# Ranking nanobody variants against a bacterial DUF5615 protein

The target was a bacterial protein containing a DUF5615 domain, and the binder was a 116-residue nanobody (VHH).

Target sequence: MKLLLDQGLPRSTAILLRELGIDTIHIGEIGLSEAEDTEIIKMAREEGRVVVTLDADFHTLLALDEATFPSVIRIRIERLRAPALTELLLKVIDECEEELQQGAAVTIEPSRIRIRRLPLLPDV

Starting nanobody: QLQLVESGGGLVQAGGSMRLSCAASGSIIDSIMGWHRQAPGKQRELVAAIYSDLARYDDSVKGRFTISRDNTKNTVYLQMNSLKVEDTAVYYCARHSVHDADYFYWGQGTQVTVSS

This is the structural model for those sequences.
Amino acid sequence: MKLLLDQGLPRSTAILLRELGIDTIHIGEIGLSEAEDTEIIKMAREEGRVVVTLDADFHTLLALDEATFPSVIRIRIERLRAPALTELLLKVIDECEEELQQGAAVTIEPSRIRIRRLPLLPDV
Amino acid sequence: QLQLVESGGGLVQAGGSMRLSCAASGSIIDSIMGWHRQAPGKQRELVAAIYSDLARYDDSVKGRFTISRDNTKNTVYLQMNSLKVEDTAVYYCARHSVHDADYFYWGQGTQVTVSS
């Protein structure tokens, strides 16, 4: 599984995850800190990377396009430092790997993990 | 200064088992501990890593190898079962502090040779 960490996340988390054998890059490591969200989505799709973000905008963009990839993990837990974020992402990967490989939007809240398969469609 | 000393390597028949140990001179609690290996003419590759109680494995060893740690002894283990000739390599213990992601320490390595 390959990850792409958005600008709002600690850069050192990518280093820690790589040491755990997870192919992870941070957007700032490749010089794209100022890239538009649509450009980030395109690159993640092309490279087969799951986007990890604090931001709701990726879910919105995926829904508007009815996209099936990339998978996105949105973290709604405040003030996570790199060691705690690394541990959280390891747990999320262990629990959701199959869904994330097939295309999913995952939201992490303090008390629950919400998983929706892509594409994100209006309720029926 | 953290030191890492590997032990437990040697010669083993294919299908056999072996346990590697890595003793650290200081606390490993806030560390990613790992085992890497390097076969002749190949690049060093991650075999297994552990952080807290969460372990990760290379696909080539899943189900056969188990990484574990004993924080009271500052020691990390690699239990290797169902060994194959392709597991032959020098095995290195590695430590990466989660508080200083730029620092990484290696042990001297221990040879594991699996004969058919």

The site lay mainly on two helical stretches of the target, Ser12 to Leu20 and Pro83 to Glu95, plus the loop residues Gly21 and Ile22. It mixed hydrophobic side chains, such as Leu16, Leu20 and Leu90, with charged ones, such as Glu19, Glu87, Lys91 and Asp94.

Every structure and binding effect described here was computed, not measured. Numbering runs sequentially along each chain and follows no antibody scheme, and "the parent" means the best design at that point.

## 1. Ala101Ile

Introducing Ala101Ile gave tighter predicted binding. In CDR3, the original alanine had rested against the target's Ile15, whereas isoleucine reached Ser12 and Leu16. The binder's Tyr51 also picked up a contact with the target's Glu87. A larger, branched hydrophobic side chain probably covered this helix better than a methyl group could. The mutant became the parent.

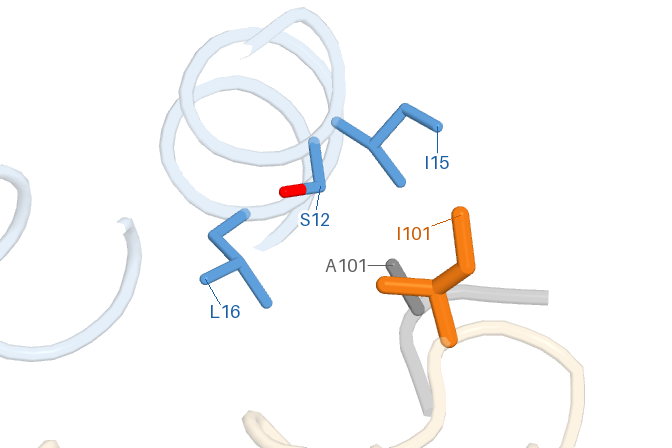
Ala101Ile, with the old side chain in gray, the new one in orange, and the target's Ser12, Ile15 and Leu16 in blue. These views use one predicted model apiece and draw its polar contacts as dashes; a bond that most other predictions lack is treated as absent in the text.

## 2. Tyr51Leu

Under Tyr51Leu, the modelled interface became neither stronger nor weaker. This CDR2 tyrosine had touched the target's Leu20, Pro83, Thr86, Glu87 and Leu90, and had hydrogen-bonded to the Pro83 backbone. Leucine lost touch with Pro83 but kept the rest, which suggested that hydrophobic packing mattered more here than the hydrogen bond. The parent kept its tyrosine.

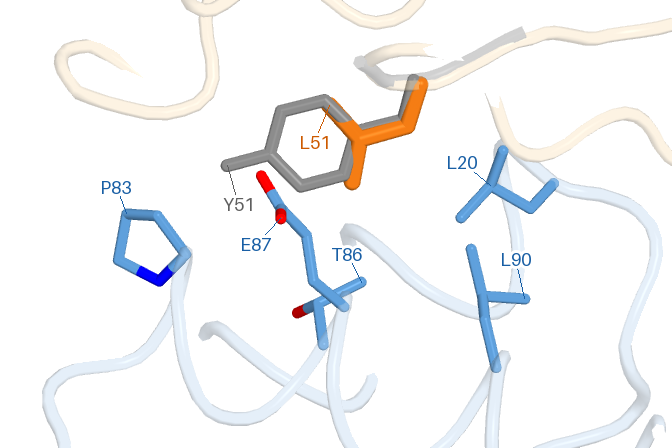
Tyr51Leu beside the target's Leu20, Pro83, Thr86, Glu87 and Leu90.

## 3. Ile32Gly

In terms of predicted binding, Ile32Gly was a large step backward from the parent. The CDR1 isoleucine had sat against the target's Leu16 and Leu20, and with glycine there the nanobody could not be placed reliably. Removing the side chain probably left a hole over these leucines and may also have loosened the loop. The change was dropped.

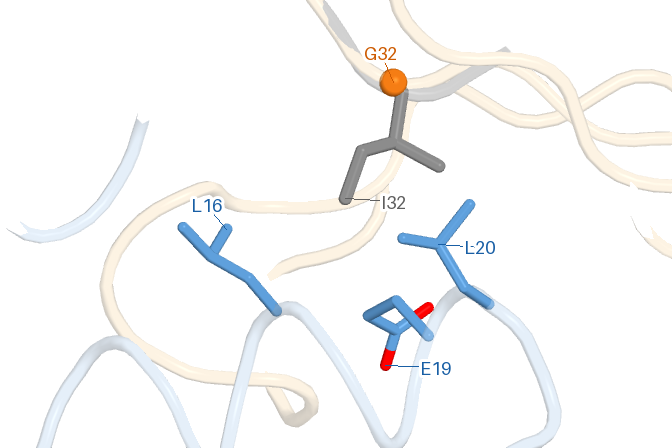
Ile32Gly laid onto the parent's pose, with the target's Leu16, Glu19 and Leu20.

## 4. Ala49Tyr

With Ala49Tyr, the nanobody was predicted to bind far worse. Ala49, in CDR2, had been in direct contact with the target's Leu20. The mutant gave no trustworthy complex to inspect, but a likely explanation was that an aromatic ring could not fit where a methyl group already reached the target. Alanine stayed.

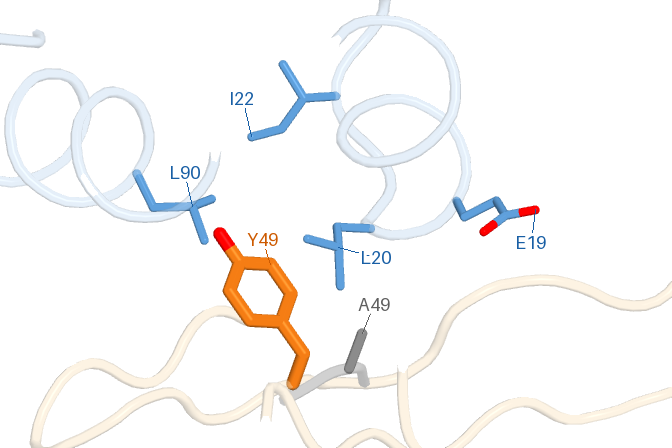
Ala49Tyr near the target's Glu19, Leu20, Ile22 and Leu90.

## 5. Phe104Lys

The sequence containing Phe104Lys bound far more tightly in the predictions. Phenylalanine at this CDR3 position had leaned on the target's Glu19 without offering anything to its charge. Lysine preserved the contact and added a salt bridge. It seemed to suit the glutamate in both respects, supplying a hydrocarbon stem for packing and a positive tip for the carboxylate. This change was carried forward.

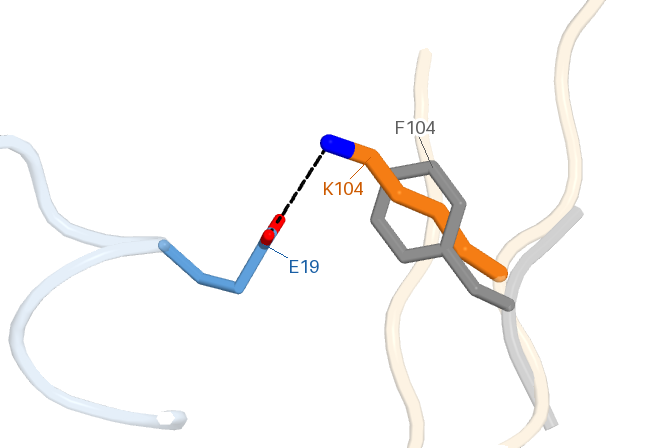
Phe104Lys next to the target's Glu19.

## 6. Ile32Leu

The calculations indicated that Ile32Leu strongly disfavored complex formation. In this parent, the binder's Ile32 lay against the target's Leu16, Glu19 and Leu20, while the leucine mutant had no dependable binding arrangement.

The two side chains have the same size and similar hydrophobicity, but they branch at different carbons. Together with the glycine result, this suggested that the position needed isoleucine's particular shape as well as its bulk. The parent was unchanged.

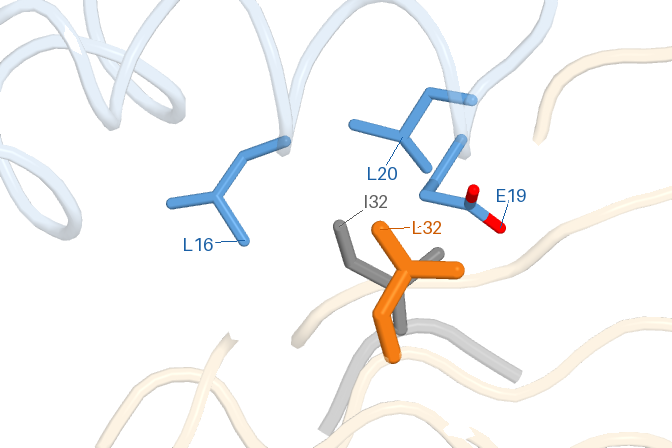
Ile32Leu with the target's Leu16, Glu19 and Leu20.

## 7. Leu54Tyr

When Leu54Tyr was introduced, computed binding tightened. The CDR2 leucine had contacted the target's Leu90 and Lys91. Tyrosine held on to these and extended to Glu87 and Asp94, while the binder's Arg56 gained contact with the target's Leu20. The broad ring and polar tip plausibly suited a helix face where hydrophobic and charged residues sat side by side. This mutant became the parent.

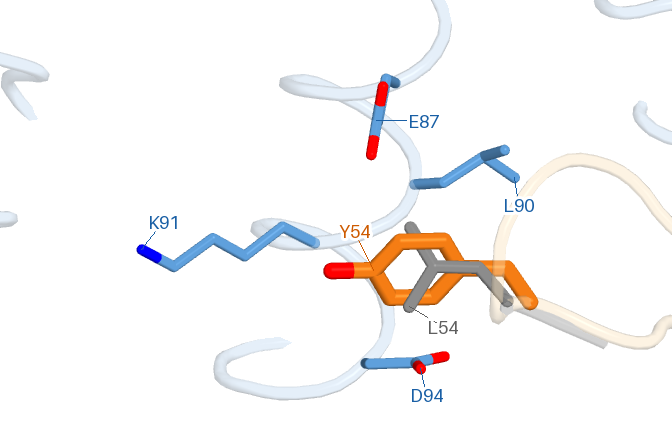
Leu54Tyr alongside the target's Glu87, Leu90, Lys91 and Asp94.

## 8. Arg56Tyr

Under Arg56Tyr, the predicted interface became weaker. Arg56, in CDR2, had lain across the target's Leu20 and Ile22, and tyrosine met Leu20 and Gly21 instead. Its neighbors shifted too: the binder's Tyr51 left the target's Thr86 and Leu90 and hydrogen-bonded to Glu87, a bond that the binder's Ser52 lost. The binder's Tyr54 gained contact with Leu20.

Arginine's long, flexible chain may have helped seat the whole loop. It had formed a salt bridge with the target's Asp94 in the starting design, but this parent's model lacked that bridge, so its loss could not simply be blamed. Arginine was retained.

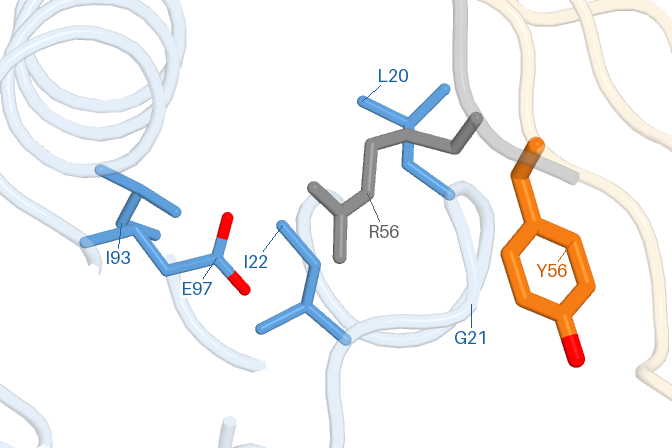
Arg56Tyr with the target's Leu20, Gly21, Ile22, Ile93 and Glu97.

## 9. Tyr51Leu

For predicted binding, Tyr51Leu on the current parent was a step backward. Leucine touched the same target residues as tyrosine, namely Leu20, Thr86, Glu87 and Leu90. The difference appeared nearby, where the binder's Ser52 and Tyr54 stopped packing against Glu87.

The same change had been neutral in mutant 2, so its effect apparently depended on its surroundings, perhaps on the tyrosine now at position 54. It was not kept here.

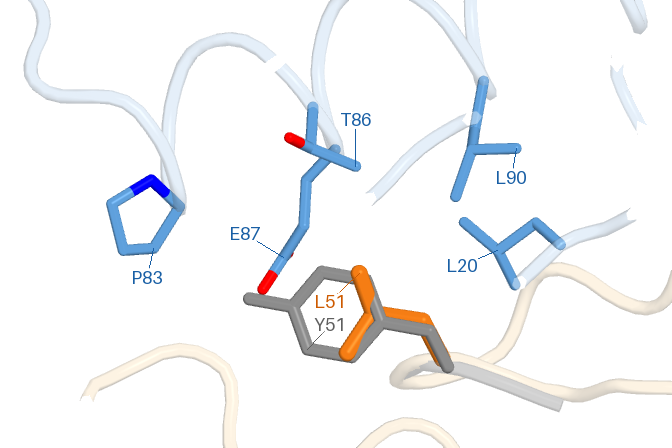
Tyr51Leu among the target's Leu20, Pro83, Thr86, Glu87 and Leu90.

## 10. Arg56Gly

Once Arg56Gly was made, the nanobody was expected to bind far worse. Where arginine had covered the target's Leu20 and Ile22, glycine only grazed Leu20. The binder's Tyr51, Ser52 and Tyr54 rearranged their contacts just as in mutant 8. The heavier penalty probably reflected the missing side chain, since tyrosine had at least preserved some packing. The change was discarded.

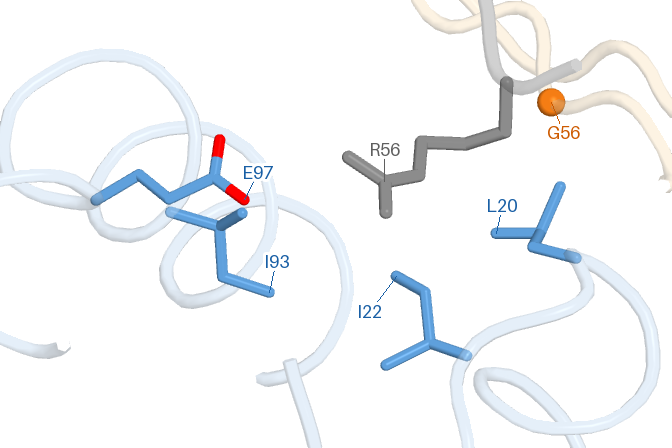
Arg56Gly near the target's Leu20, Ile22, Ile93 and Glu97.

## 11. Ser97Gly

The sequence containing Ser97Gly bound with about the same predicted tightness. Serine and glycine at this CDR3 position each made only glancing contact with the target's Leu16, so there was apparently little to lose or gain. The parent kept serine.

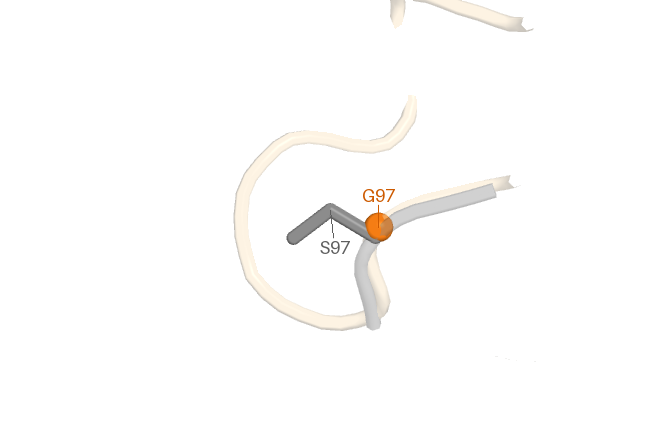
Ser97Gly, with no target residue close enough to be drawn.

## 12. Ala49Gly

The calculations indicated that Ala49Gly was roughly neutral toward complex formation. Alanine's contact with the target's Leu20 faded to a light touch, but the binder's Leu46 now met that leucine and may have compensated. Set beside Ala49Tyr, this suggested that the position tolerated shrinking much better than growing. Alanine remained.

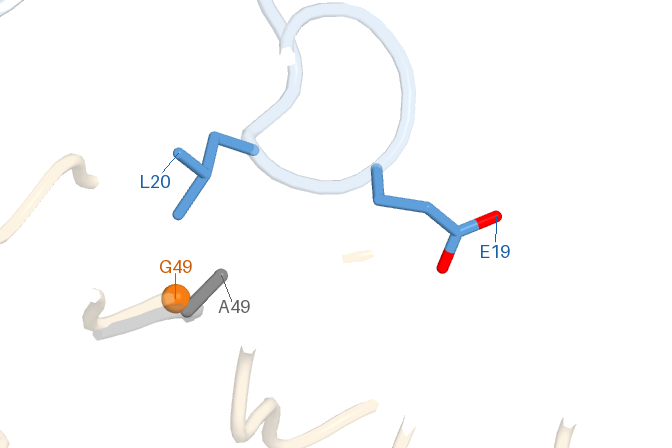
Ala49Gly beside the target's Glu19 and Leu20.

## 13. Ile32Leu, Ser52Met, Tyr54Phe and His96Trp

Introducing Ile32Leu, Ser52Met, Tyr54Phe and His96Trp together gave much looser predicted binding. No reliable complex emerged, leaving only the parent's contacts to reason from.

Methionine could not reproduce Ser52's hydrogen bond to the target's Glu87. Phenylalanine removed the hydroxyl from a ring lying along the target's Glu87, Leu90, Lys91 and Asp94, and tryptophan added bulk where His96 had met the target's Glu19. Ile32Leu had been very damaging alone and might have been enough here, so the other changes could not be judged. None was kept.

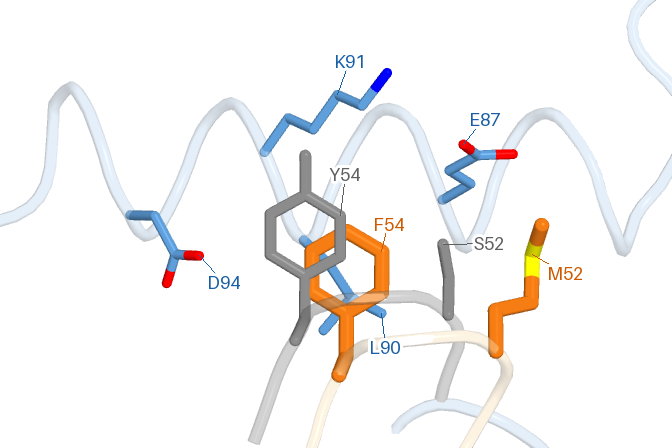
Tyr54Phe and Ser52Met with the target's Glu87, Leu90, Lys91 and Asp94.

## 14. Tyr51Leu, Tyr54Arg, His96Val and His99Tyr

Under Tyr51Leu, Tyr54Arg, His96Val and His99Tyr, the modelled interface became stronger. In CDR2, Arg54 kept tyrosine's contacts with the target's Leu90 and Lys91, gave up Glu87 and formed a salt bridge with Asp94. The binder's Arg56 also regained its bridge to that aspartate. Leu51 touched the target's Leu20 and Glu87 but not Thr86 or Leu90, and the binder's Ser52 lost its packing against Glu87.

In CDR3, Val96 maintained histidine's contact with the target's Glu19, and Tyr99 settled against the target's Pro83, which His99 had hardly reached. Better charge pairing and a ring against the proline were both plausible contributors, though no change was isolated. All four were carried forward, including Tyr51Leu, which had hurt this same parent on its own.

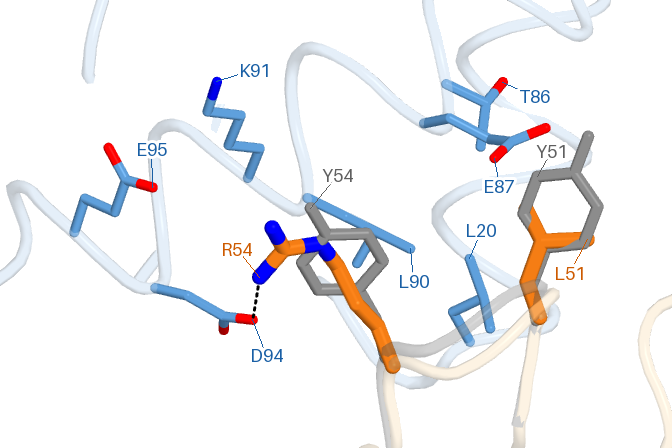
Tyr51Leu and Tyr54Arg with target residues including Leu20, Glu87, Leu90, Lys91 and Asp94.

## 15. Leu51His, Tyr99Met, Ile101Ser and Lys104Arg

In terms of computed binding, combining Leu51His, Tyr99Met, Ile101Ser and Lys104Arg was a major step backward. The mutant's placement on the target was too uncertain to read contacts from.

Histidine put a polar ring where Leu51 had met the target's Leu20 and Glu87, and serine removed Ile101's hydrophobic cover over the target's Ser12, Ile15 and Leu16. Methionine replaced the ring against the target's Pro83, while arginine kept the charge facing Glu19 but altered its geometry. Lost hydrophobic packing was a reasonable guess, although the blame could not be divided. The parent stood.

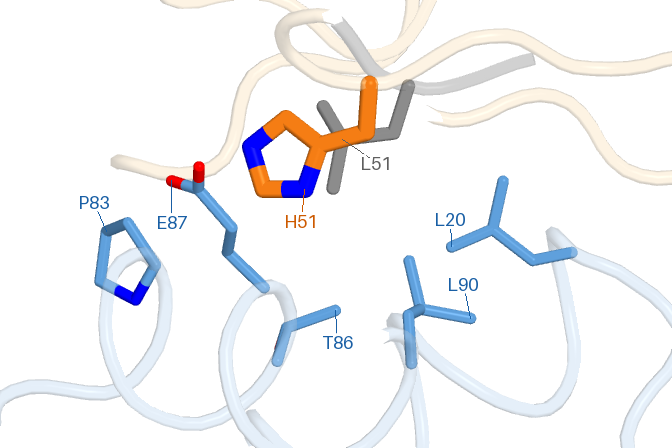
Leu51His near the target's Leu20, Pro83, Thr86, Glu87 and Leu90.

## 16. Ala49Val, Leu51Phe, Arg54Lys and Ser97Tyr

The sequence containing Ala49Val, Leu51Phe, Arg54Lys and Ser97Tyr was predicted to bind far more loosely. Val49 still touched the target's Leu20, and Phe51 added Leu90 to leucine's contacts. Lys54 kept the salt bridge with the target's Asp94 but lost Leu90 and Lys91, and Tyr97 found no lasting partner on the target. The binder's Arg56 also left Leu90, gaining a hydrogen bond to the Leu20 backbone.

Poorer packing from positions 54 and 56, or crowding at 49, may have contributed, but the contacts did not clearly explain so large a drop. These changes were dropped.

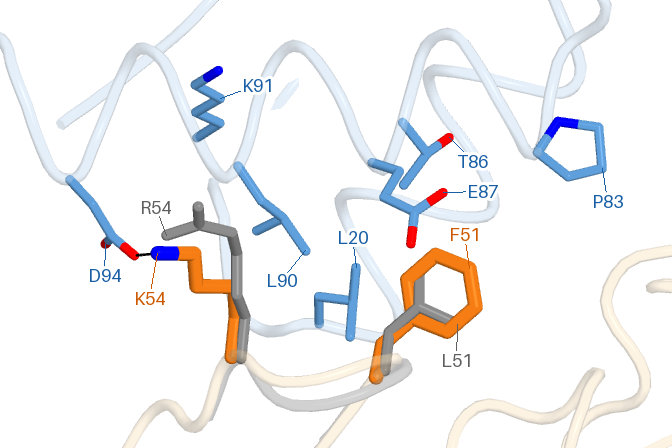
Leu51Phe and Arg54Lys with target residues including Leu20, Glu87, Leu90, Lys91 and Asp94.

## The best design and what the target favored

Mutant 14 ranked highest, with far better predicted binding than the start and a confidently modelled interface. It carried Tyr51Leu, Leu54Arg, His96Val, His99Tyr, Ala101Ile and Phe104Lys.

Final nanobody: QLQLVESGGGLVQAGGSMRLSCAASGSIIDSIMGWHRQAPGKQRELVAAILSDRARYDDSVKGRFTISRDNTKNTVYLQMNSLKVEDTAVYYCARVSVYDIDYKYWGQGTQVTVSS

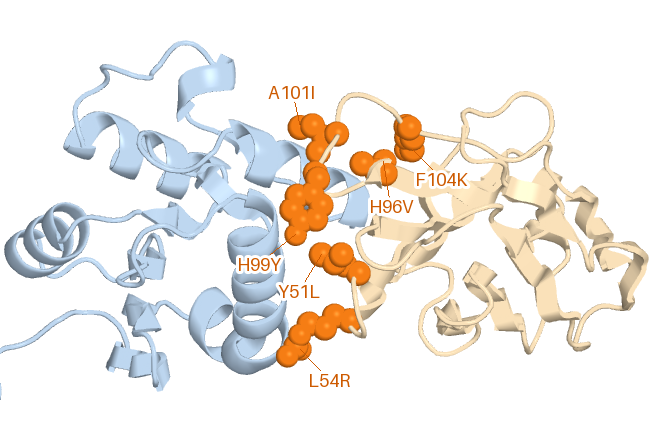
The whole final complex, with the target in pale blue, the binder in pale orange and the side chains that differ from the start as orange spheres.

The predictions favored close hydrophobic cover over the target's Leu16 and Leu20. On the binder, that meant isoleucine at 32 and 101, a small residue at 49, and leucine or tyrosine at 51, depending on its neighbors. The binder's Val98 and Tyr99 extended the cover to the target's Pro83, though neither was tested alone.

Around that patch, they favored partners for the target's acidic residues. The clearest case was the binder's Lys104 against Glu19. In the best design, the binder's Arg54 and Arg56 also paired with Asp94 while packing against Leu90, and its Ser52 hydrogen-bonded to Glu87. The changes to avoid, by these predictions, were removing or reshaping the Ile32 side chain, putting a bulky ring at 49, and trading Arg56 for tyrosine or glycine.